# Fitting a helical minibinder to a YqcC-like domain

How do you hold on to a surface where oily side chains lie right beside charged ones? Covering the oily parts releases water and is favorable, but burying a charge without a partner is costly. That is the problem at this site on a YqcC-like domain-containing protein from a Porticoccaceae bacterium.

Here is the target: MRAADKYEHLMNLLNELQTELKLAGLWSDTEPSKVPLSSIQPFGLDTLTFYEWLQFVLVKKLRLICDRRESLPDSSDVTTMAEEVFKSDEITAPEVLRILSIIDRFISHA

And here is our starting minibinder, 66 residues long: EDIDELFFELLFRPGGGKKVVRVWREVKKIEKEYRESREMGEEELQRYLERRLRRALEKVKEELEQ

Computed backbone of the complex, before any changes:
């Protein structure tokens, strides 16, 4: 795959992921508040939920990698965690899991 | 150090997904117990939970150094 094409393709997958998260009601319009590690709570005792982590960490960082044309990770396994969380929370969002699986395979074979 | 960033790094390592699930569950449990112990004023339990959390994070960092 050509270098420019892979970043555009990943960006399109991230846009699809955002759309499916919104459709499933898992996308937040408000950035979460976190207590800084150095102020009151050591080690981030108020960590993000998995859904906030998907939005504010995963999507954000992968978009930055695409924008900066940085090296992609060698592998990815976000789908495994998503399946566990969706099962535990009794959430049915099959299109989110499908897109995450595609993203995982794309990164792992890029 | 932000634990959510450490989870990002670990998930993008071979075999990282199952490791992150296990550690994520442990950290979330510690956070809940710590918040409850703080509200109850149980300082000794708070210090114990801080040590457990520190050990869990050290394990994540060790996995990242492999």
């Amino acid at each position: 795959m050509r270098a420019a094409d892979k970043y555009e393709h990943l960006m399109n997958l991230l846009n699809e992921l955002q759309t499916e998260l919104k459709l499933a009601g898992l996308w937040s319009d408000t950035e979460p508040s976190k207590v800084p590690l150095s102020s009151i709570q050591p080690f981030g005792l108020d960590t993000l939920t998995f859904y906030e982590w998907l939005q504010f960490v995963l999507v954000k960082k992968l978009r930055l990698i695409c924008d900066r044309r940085e090296s992609l990770p060698d592998s990815s396994d976000v789908t495994t965690m998503a399946e566990e969380v969706f099962k535990s929370d009794e959430i049915t969002a099959p299109e989110v899991l499908r897109i995450l699986s595609i993203i995982d395979r794309f990164i792992s074979h890029a | 150090e932000d634990i959510d960033e450490l989870f990002f790094e670990l998930l993008f390592r071979p075999g990282g997904g199952k490791k992150v699930v296990r550690v994520w569950r442990e950290v979330k449990k510690i956070e809940k117990e710590y918040r409850e112990s703080r509200e109850m004023g149980e300082e000794e339990l708070q210090r114990y939970l801080e040590r457990r959390l520190r050990r869990a994070l050290e394990k994540v960092k060790e996995e990242l150094e492999q």

Every structure and outcome we will discuss is computed, and none has been measured.

At the start, the binder's first helix lies against the target's Trp53, Val57 and Leu58. Its second helix reaches target Met81 and Glu84, and its third meets the loop carrying target Phe43 and Leu45. Each mutant adds one or two binder substitutions to the running best and is compared with it.

## 1. Asp4Asn

With Asp4Asn in place, predicted binding is about the same as for the running best. In the first helix, asparagine keeps the contacts with target Leu48 and Trp53, including a backbone hydrogen bond to the latter. The salt bridges from binder positions 2 and 4 to target Lys34 disappear, so they seem to matter little. We keep the starting design.

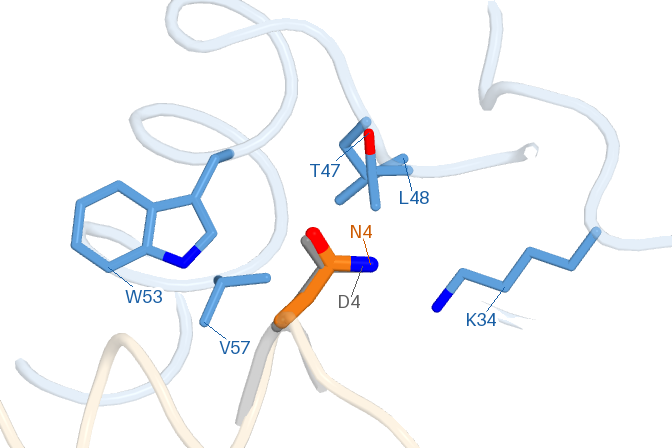
Asp4Asn near target Lys34, Leu48 and Trp53, with the old side chain gray, the new one orange and target residues blue. Dashes in these pictures mark polar contacts in a single prediction; some don't hold up in repeat predictions, and the text doesn't count them.

## 2. Phe8Leu

For Phe8Leu, the model expects binding to strengthen. This first-helix position touches target Trp53, Val57, Leu58 and Lys61 both before and after, so the contacts alone don't explain the gain. Perhaps a smaller, branched side chain fits this largely oily patch more comfortably. Although binder Glu5 loses its salt bridge to target Lys61, this becomes the running best.

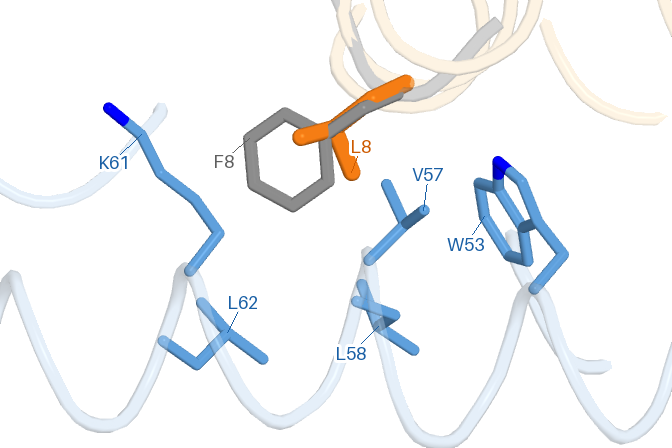
Phe8Leu among target Trp53, Val57, Leu58 and Lys61.

## 3. Leu8Glu and Arg38Tyr

If Leu8Glu with Arg38Tyr is tested, it is predicted to come out behind the running best. Glutamate pairs with target Lys61 but gives up Trp53, Val57 and Leu58, while the tyrosine, in a binder loop, finds target Ile40. A salt bridge is probably poor payment for that oily contact, though we cannot separate the two substitutions.

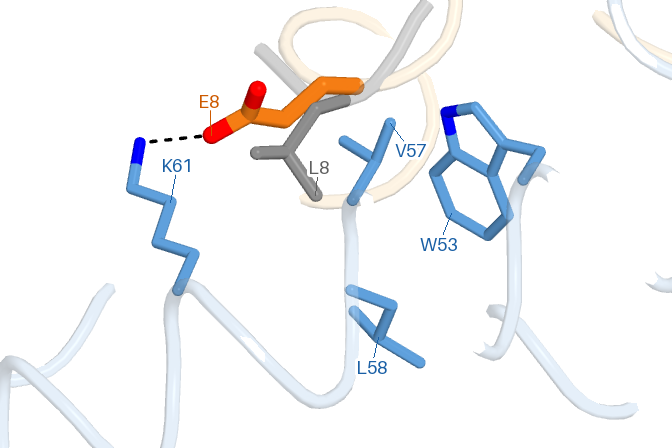
Leu8Glu beside target Trp53, Val57, Leu58 and Lys61.

## 4. Phe7Met

If I had to sum up the prediction for Phe7Met in a word, it'd be neutral. In the first helix, phenylalanine only grazes target Trp53, and methionine grazes Trp53 and Met81. One marginal contact replaces another, and the running best stands.

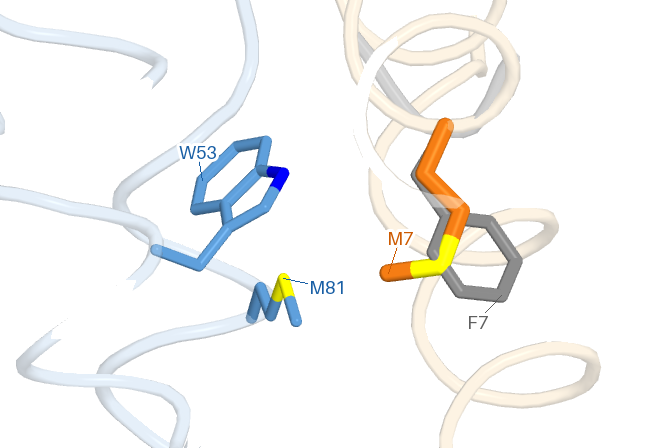
Phe7Met near target Trp53 and Met81.

## 5. Gly17Arg and Lys18Leu

With Gly17Arg and Lys18Leu in place, predicted binding is far weaker. At the start of the second helix, the glycine had a backbone hydrogen bond to target Asp77, and the lysine brushed Asp77 and Thr80. Now the model cannot place the binder reliably. Arginine may be too big here, but either substitution could be responsible.

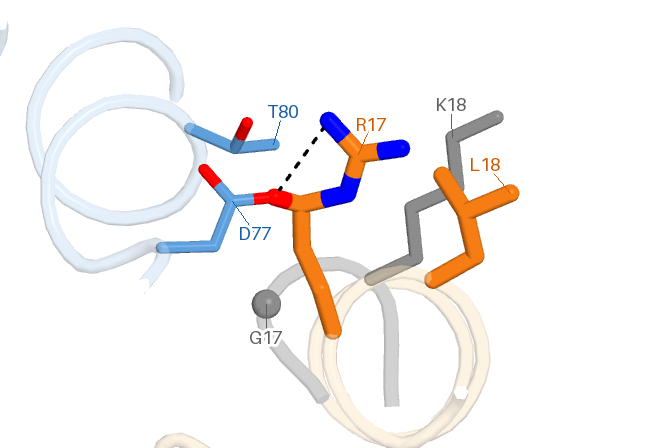
Gly17Arg and Lys18Leu near target Asp77 and Thr80.

## 6. Phe7Met and Trp24Tyr

For Phe7Met with Trp24Tyr, the model expects binding to rise sharply. In the second helix, tryptophan lay against target Thr49, Phe50, Trp53 and Met81. The binder now shifts, and tyrosine meets target Phe43, Met81, Glu84 and Val85, with a hydrogen bond to Ser88. Binder Met7 settles against target Trp53.

Since Phe7Met alone was neutral, the tyrosine is the likely cause, possibly with the methionine's help. Its smaller ring and polar tip plausibly suit this partly oily, partly polar surface. We carry both forward.

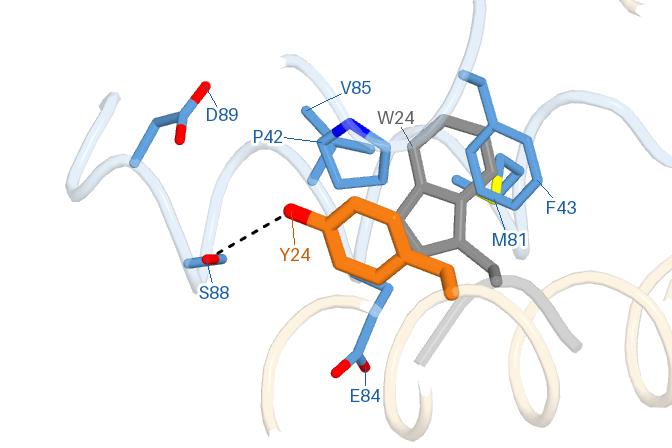
Trp24Tyr among target Phe43, Met81, Glu84, Val85 and Ser88, with the old binder laid onto the new pose.

## 7. Phe12Tyr and Leu53Val

Phe12Tyr with Leu53Val should, by prediction, fall behind the running best. At the end of the first helix, tyrosine keeps target Leu58, Pro73 and Ser76 but loses Leu62. In the third helix, valine still touches target Phe43. A hydroxyl in oily surroundings could be the trouble, as could the shorter valine.

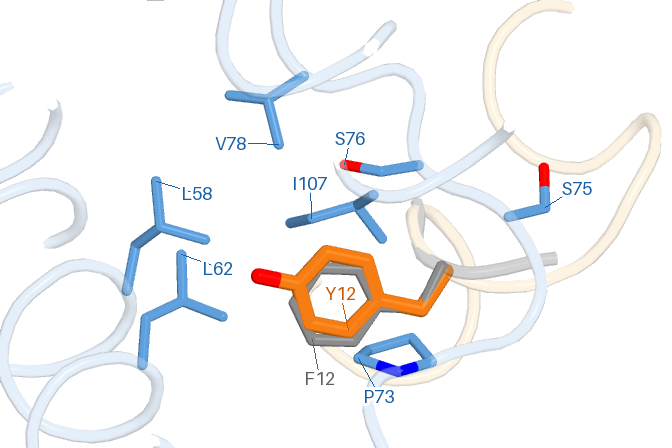
Phe12Tyr near target Leu58, Leu62, Pro73 and Ser76.

## 8. Met7Trp

In a word, the forecast for Met7Trp is worse. Tryptophan keeps target Trp53 and adds Phe43, so notice that extra contact need not help. The rigid double ring may be too bulky for a space that accepts methionine.

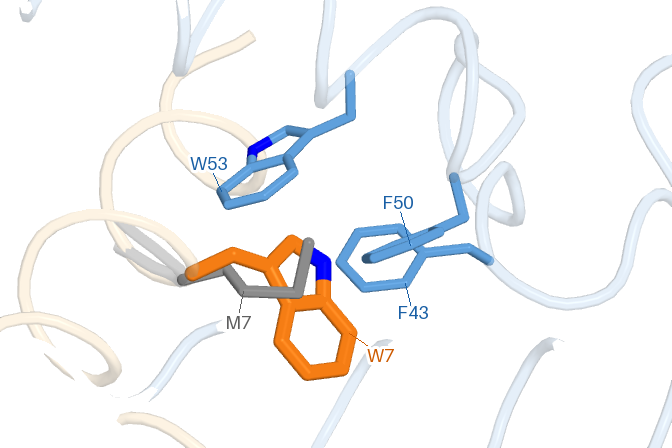
Met7Trp beside target Phe43, Phe50 and Trp53.

## 9. Lys18Phe and Leu49Trp

With Lys18Phe and Leu49Trp in place, predicted binding is much weaker. Phenylalanine rests on target Thr80, while the third-helix tryptophan loses leucine's faint contact with target Leu45. The binder shifts, and its Leu11 loses a backbone hydrogen bond to target Asp77. Either large ring might disturb the seating.

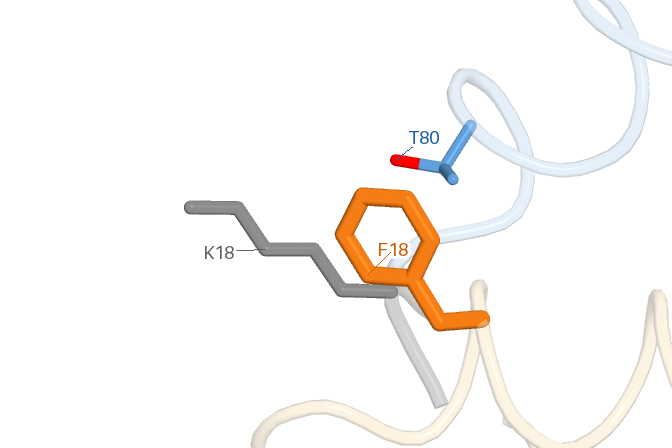
Lys18Phe next to target Thr80.

## 10. Ile30Val

For Ile30Val, the model expects binding to hold. Neither side chain at this second-helix position has a lasting contact with the target. Binder Tyr24 loses its hydrogen bond to target Ser88, which suggests that bond is dispensable. We stay with isoleucine.

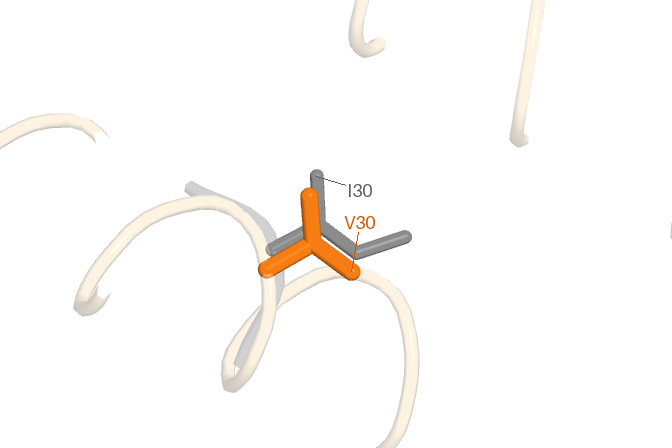
Ile30Val, with no target residue close enough to draw.

## 11. Pro14Phe and Arg35Met

If Pro14Phe with Arg35Met is tested, it is expected to land far behind the running best. Proline, in the binder's first connecting loop, sat against target Ser75, which phenylalanine merely skims. Methionine loses arginine's slight contact with target Ile40, and the binder shifts. Proline's rigidity may have shaped the loop, though this pair cannot establish that.

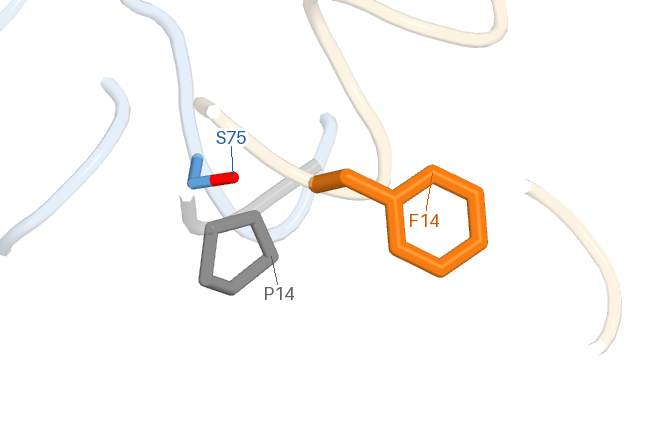
Pro14Phe beside target Ser75.

## 12. Asp4Glu and Leu53Gln

My one-word prediction for Asp4Glu with Leu53Gln is worse. The longer glutamate reaches target Val57 but brings its negative charge near target Asp46. Glutamine gives up leucine's contact with target Phe43, and binder Leu11 loses its hold on target Trp53 and Asp77. Both repulsion and lost oily contact are plausible causes.

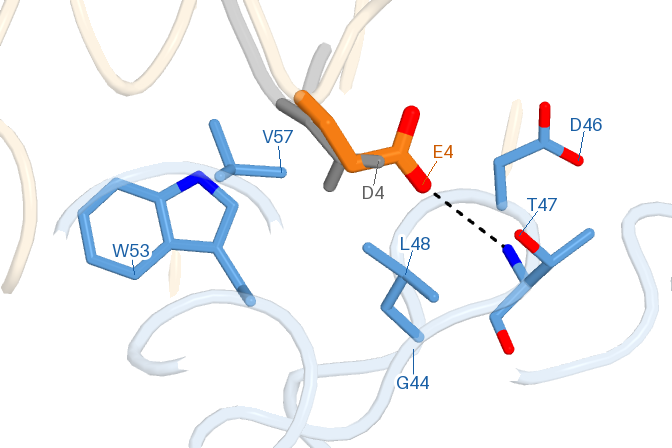
Asp4Glu near target Asp46, Leu48, Trp53 and Val57.

## 13. Leu8Arg and Tyr24Phe

With Leu8Arg and Tyr24Phe in place, modelled binding is weaker than for the running best. Arginine loses target Trp53 and Leu58 and puts a positive charge beside Lys61. Phenylalanine loses target Val85 and the hydrogen bond to Ser88. Given mutants 3 and 10, I suspect the charge at position 8, but neither substitution is isolated.

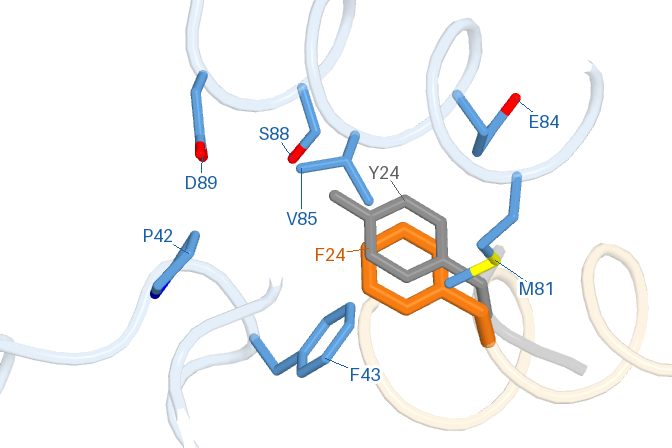
Tyr24Phe among target Phe43, Met81, Glu84, Val85 and Ser88.

## 14. Asp2Thr and Gly17Ala

For Asp2Thr with Gly17Ala, the model expects binding to rise. Position 2, near the binder's tip, has no persistent target contact before or after. Alanine, however, nestles against target Asp77 and Thr80, which glycine by now only brushed. A methyl group could fill a small gap and steady the helix, making alanine the likelier contributor. Both substitutions enter the running best, even though binder Tyr24 loses its hydrogen bond to target Ser88.

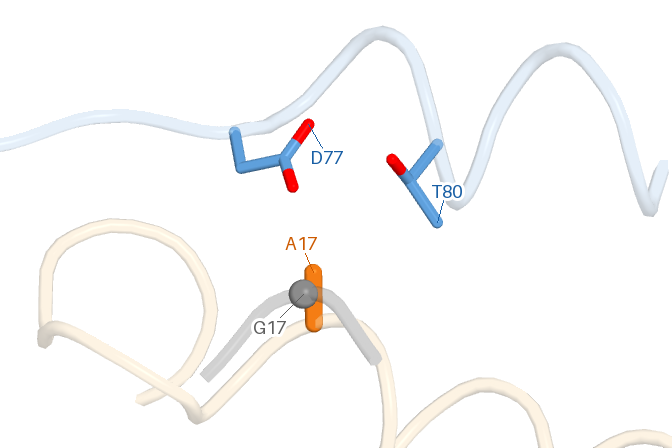
Gly17Ala beside target Asp77 and Thr80.

## 15. Glu42Arg

Glu42Arg is predicted to come out level with the running best. From the third helix, arginine just reaches target Leu37 through Ile40, where glutamate had no regular contact. Such glancing contacts apparently add little, and we keep glutamate.

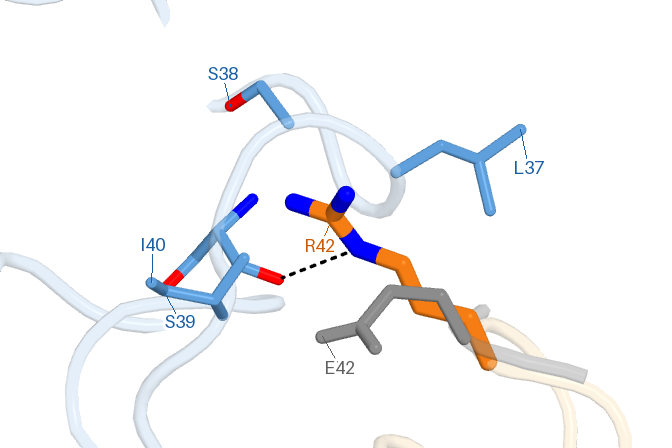
Glu42Arg near target Leu37, Ser38, Ser39 and Ile40.

## 16. Phe12Tyr

The verdict predicted for Phe12Tyr on its own is much worse. Tyrosine keeps target Pro73, Ser76 and a backbone hydrogen bond to Ser75, but loses Leu58. The binder shifts, separating its Met7 from target Trp53 and its Pro14 from target Ser75. One added hydroxyl is enough, presumably because this snug, oily spot cannot accommodate it. That fits mutant 7 too.

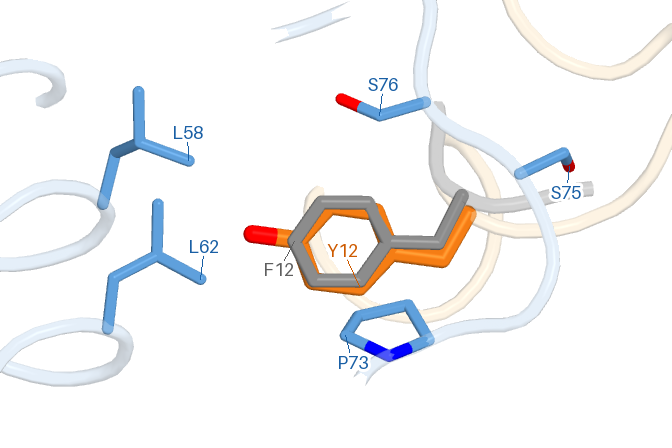
Phe12Tyr near target Leu58, Pro73, Ser75 and Ser76.

## 17. Asp4Ala

With Asp4Ala in place, predicted binding is about the same. Alanine sheds the contacts with target Thr47 and Leu48, keeping only the backbone hydrogen bond to Trp53. As with asparagine, the aspartate side chain looks optional, though it stays in the running best.

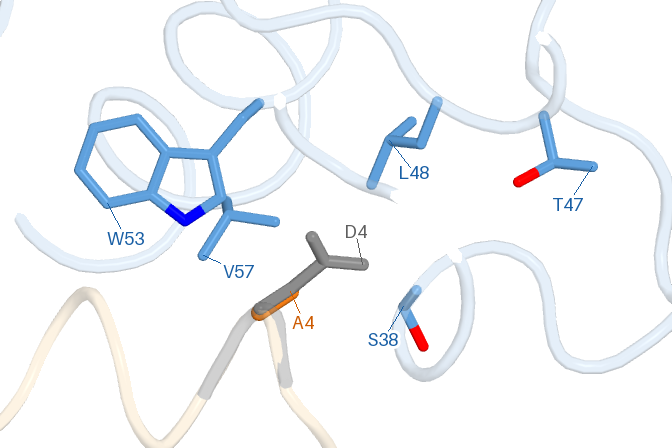
Asp4Ala near target Thr47, Leu48 and Trp53.

## 18. Val23Ala and Glu62Arg

For Val23Ala with Glu62Arg, the model expects binding to hold. These positions, in the second and third helices, stay clear of the target before and after, which probably explains the indifference. Neither substitution is kept.

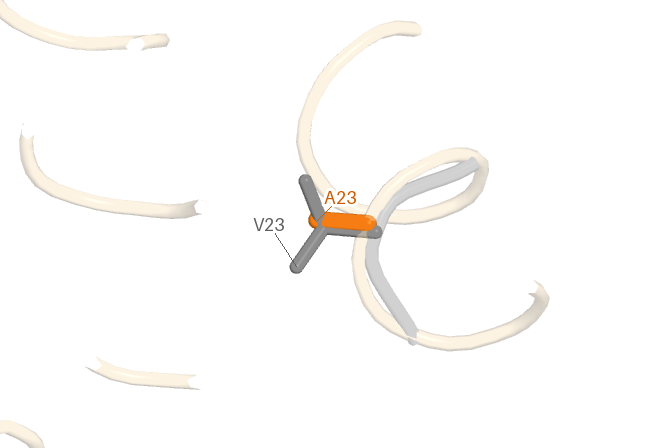
Val23Ala, with no target residue near enough to show.

## 19. Glu1Gln and Val27Asn

If Glu1Gln with Val27Asn is tested, it is expected to draw level with the running best. Neither the binder's first residue nor this second-helix position engages the target in either form, and the running best stands.

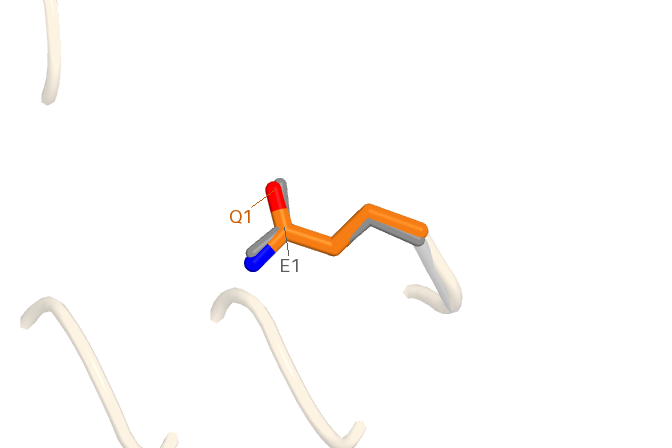
Glu1Gln, with no target residue within drawing range.

## What this target wants

The overall best is mutant 14, carrying Asp2Thr, Phe7Met, Phe8Leu, Gly17Ala and Trp24Tyr. It has a confidently modelled interface and is predicted to bind far better than the starting design.

Here is its sequence: ETIDELMLELLFRPGGAKKVVRVYREVKKIEKEYRESREMGEEELQRYLERRLRRALEKVKEELEQ

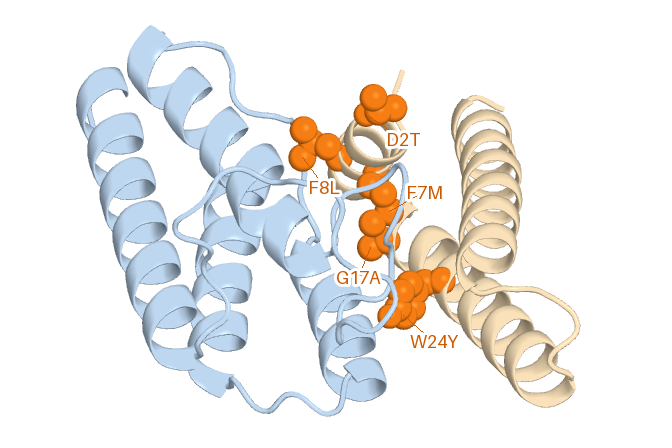
The final complex, with the target pale blue, the binder pale orange and side chains that differ from the start as orange spheres.

The predictions favor well-fitted, nonpolar side chains on the binder's first helix: Met7, Leu8 and Leu11 around target Trp53, and Phe12 against target Leu58 and Pro73. On the second helix, they favor a small residue at 17, facing target Asp77 and Thr80, and tyrosine at 24, against target Phe43, Met81 and Val85. The tyrosine's ring seems to matter more than its hydrogen bond.

Binder Leu11 also bonds through its backbone to target Asp77, binder Arg25 pairs with target Glu84, and binder Glu50 hydrogen-bonds to the target loop from Gly44 to Thr47. None of these three was varied. Position 4 tolerates asparagine or alanine, and most changes away from the interface make little predicted difference.

The clearest things to avoid are a hydroxyl at binder position 12 and tryptophan at 7. With less certainty, because the substitutions came in pairs, the predictions also disfavor charge at 8, replacing Pro14, arginine at 17, oily residues at 18, and a shorter or polar residue in place of Leu53.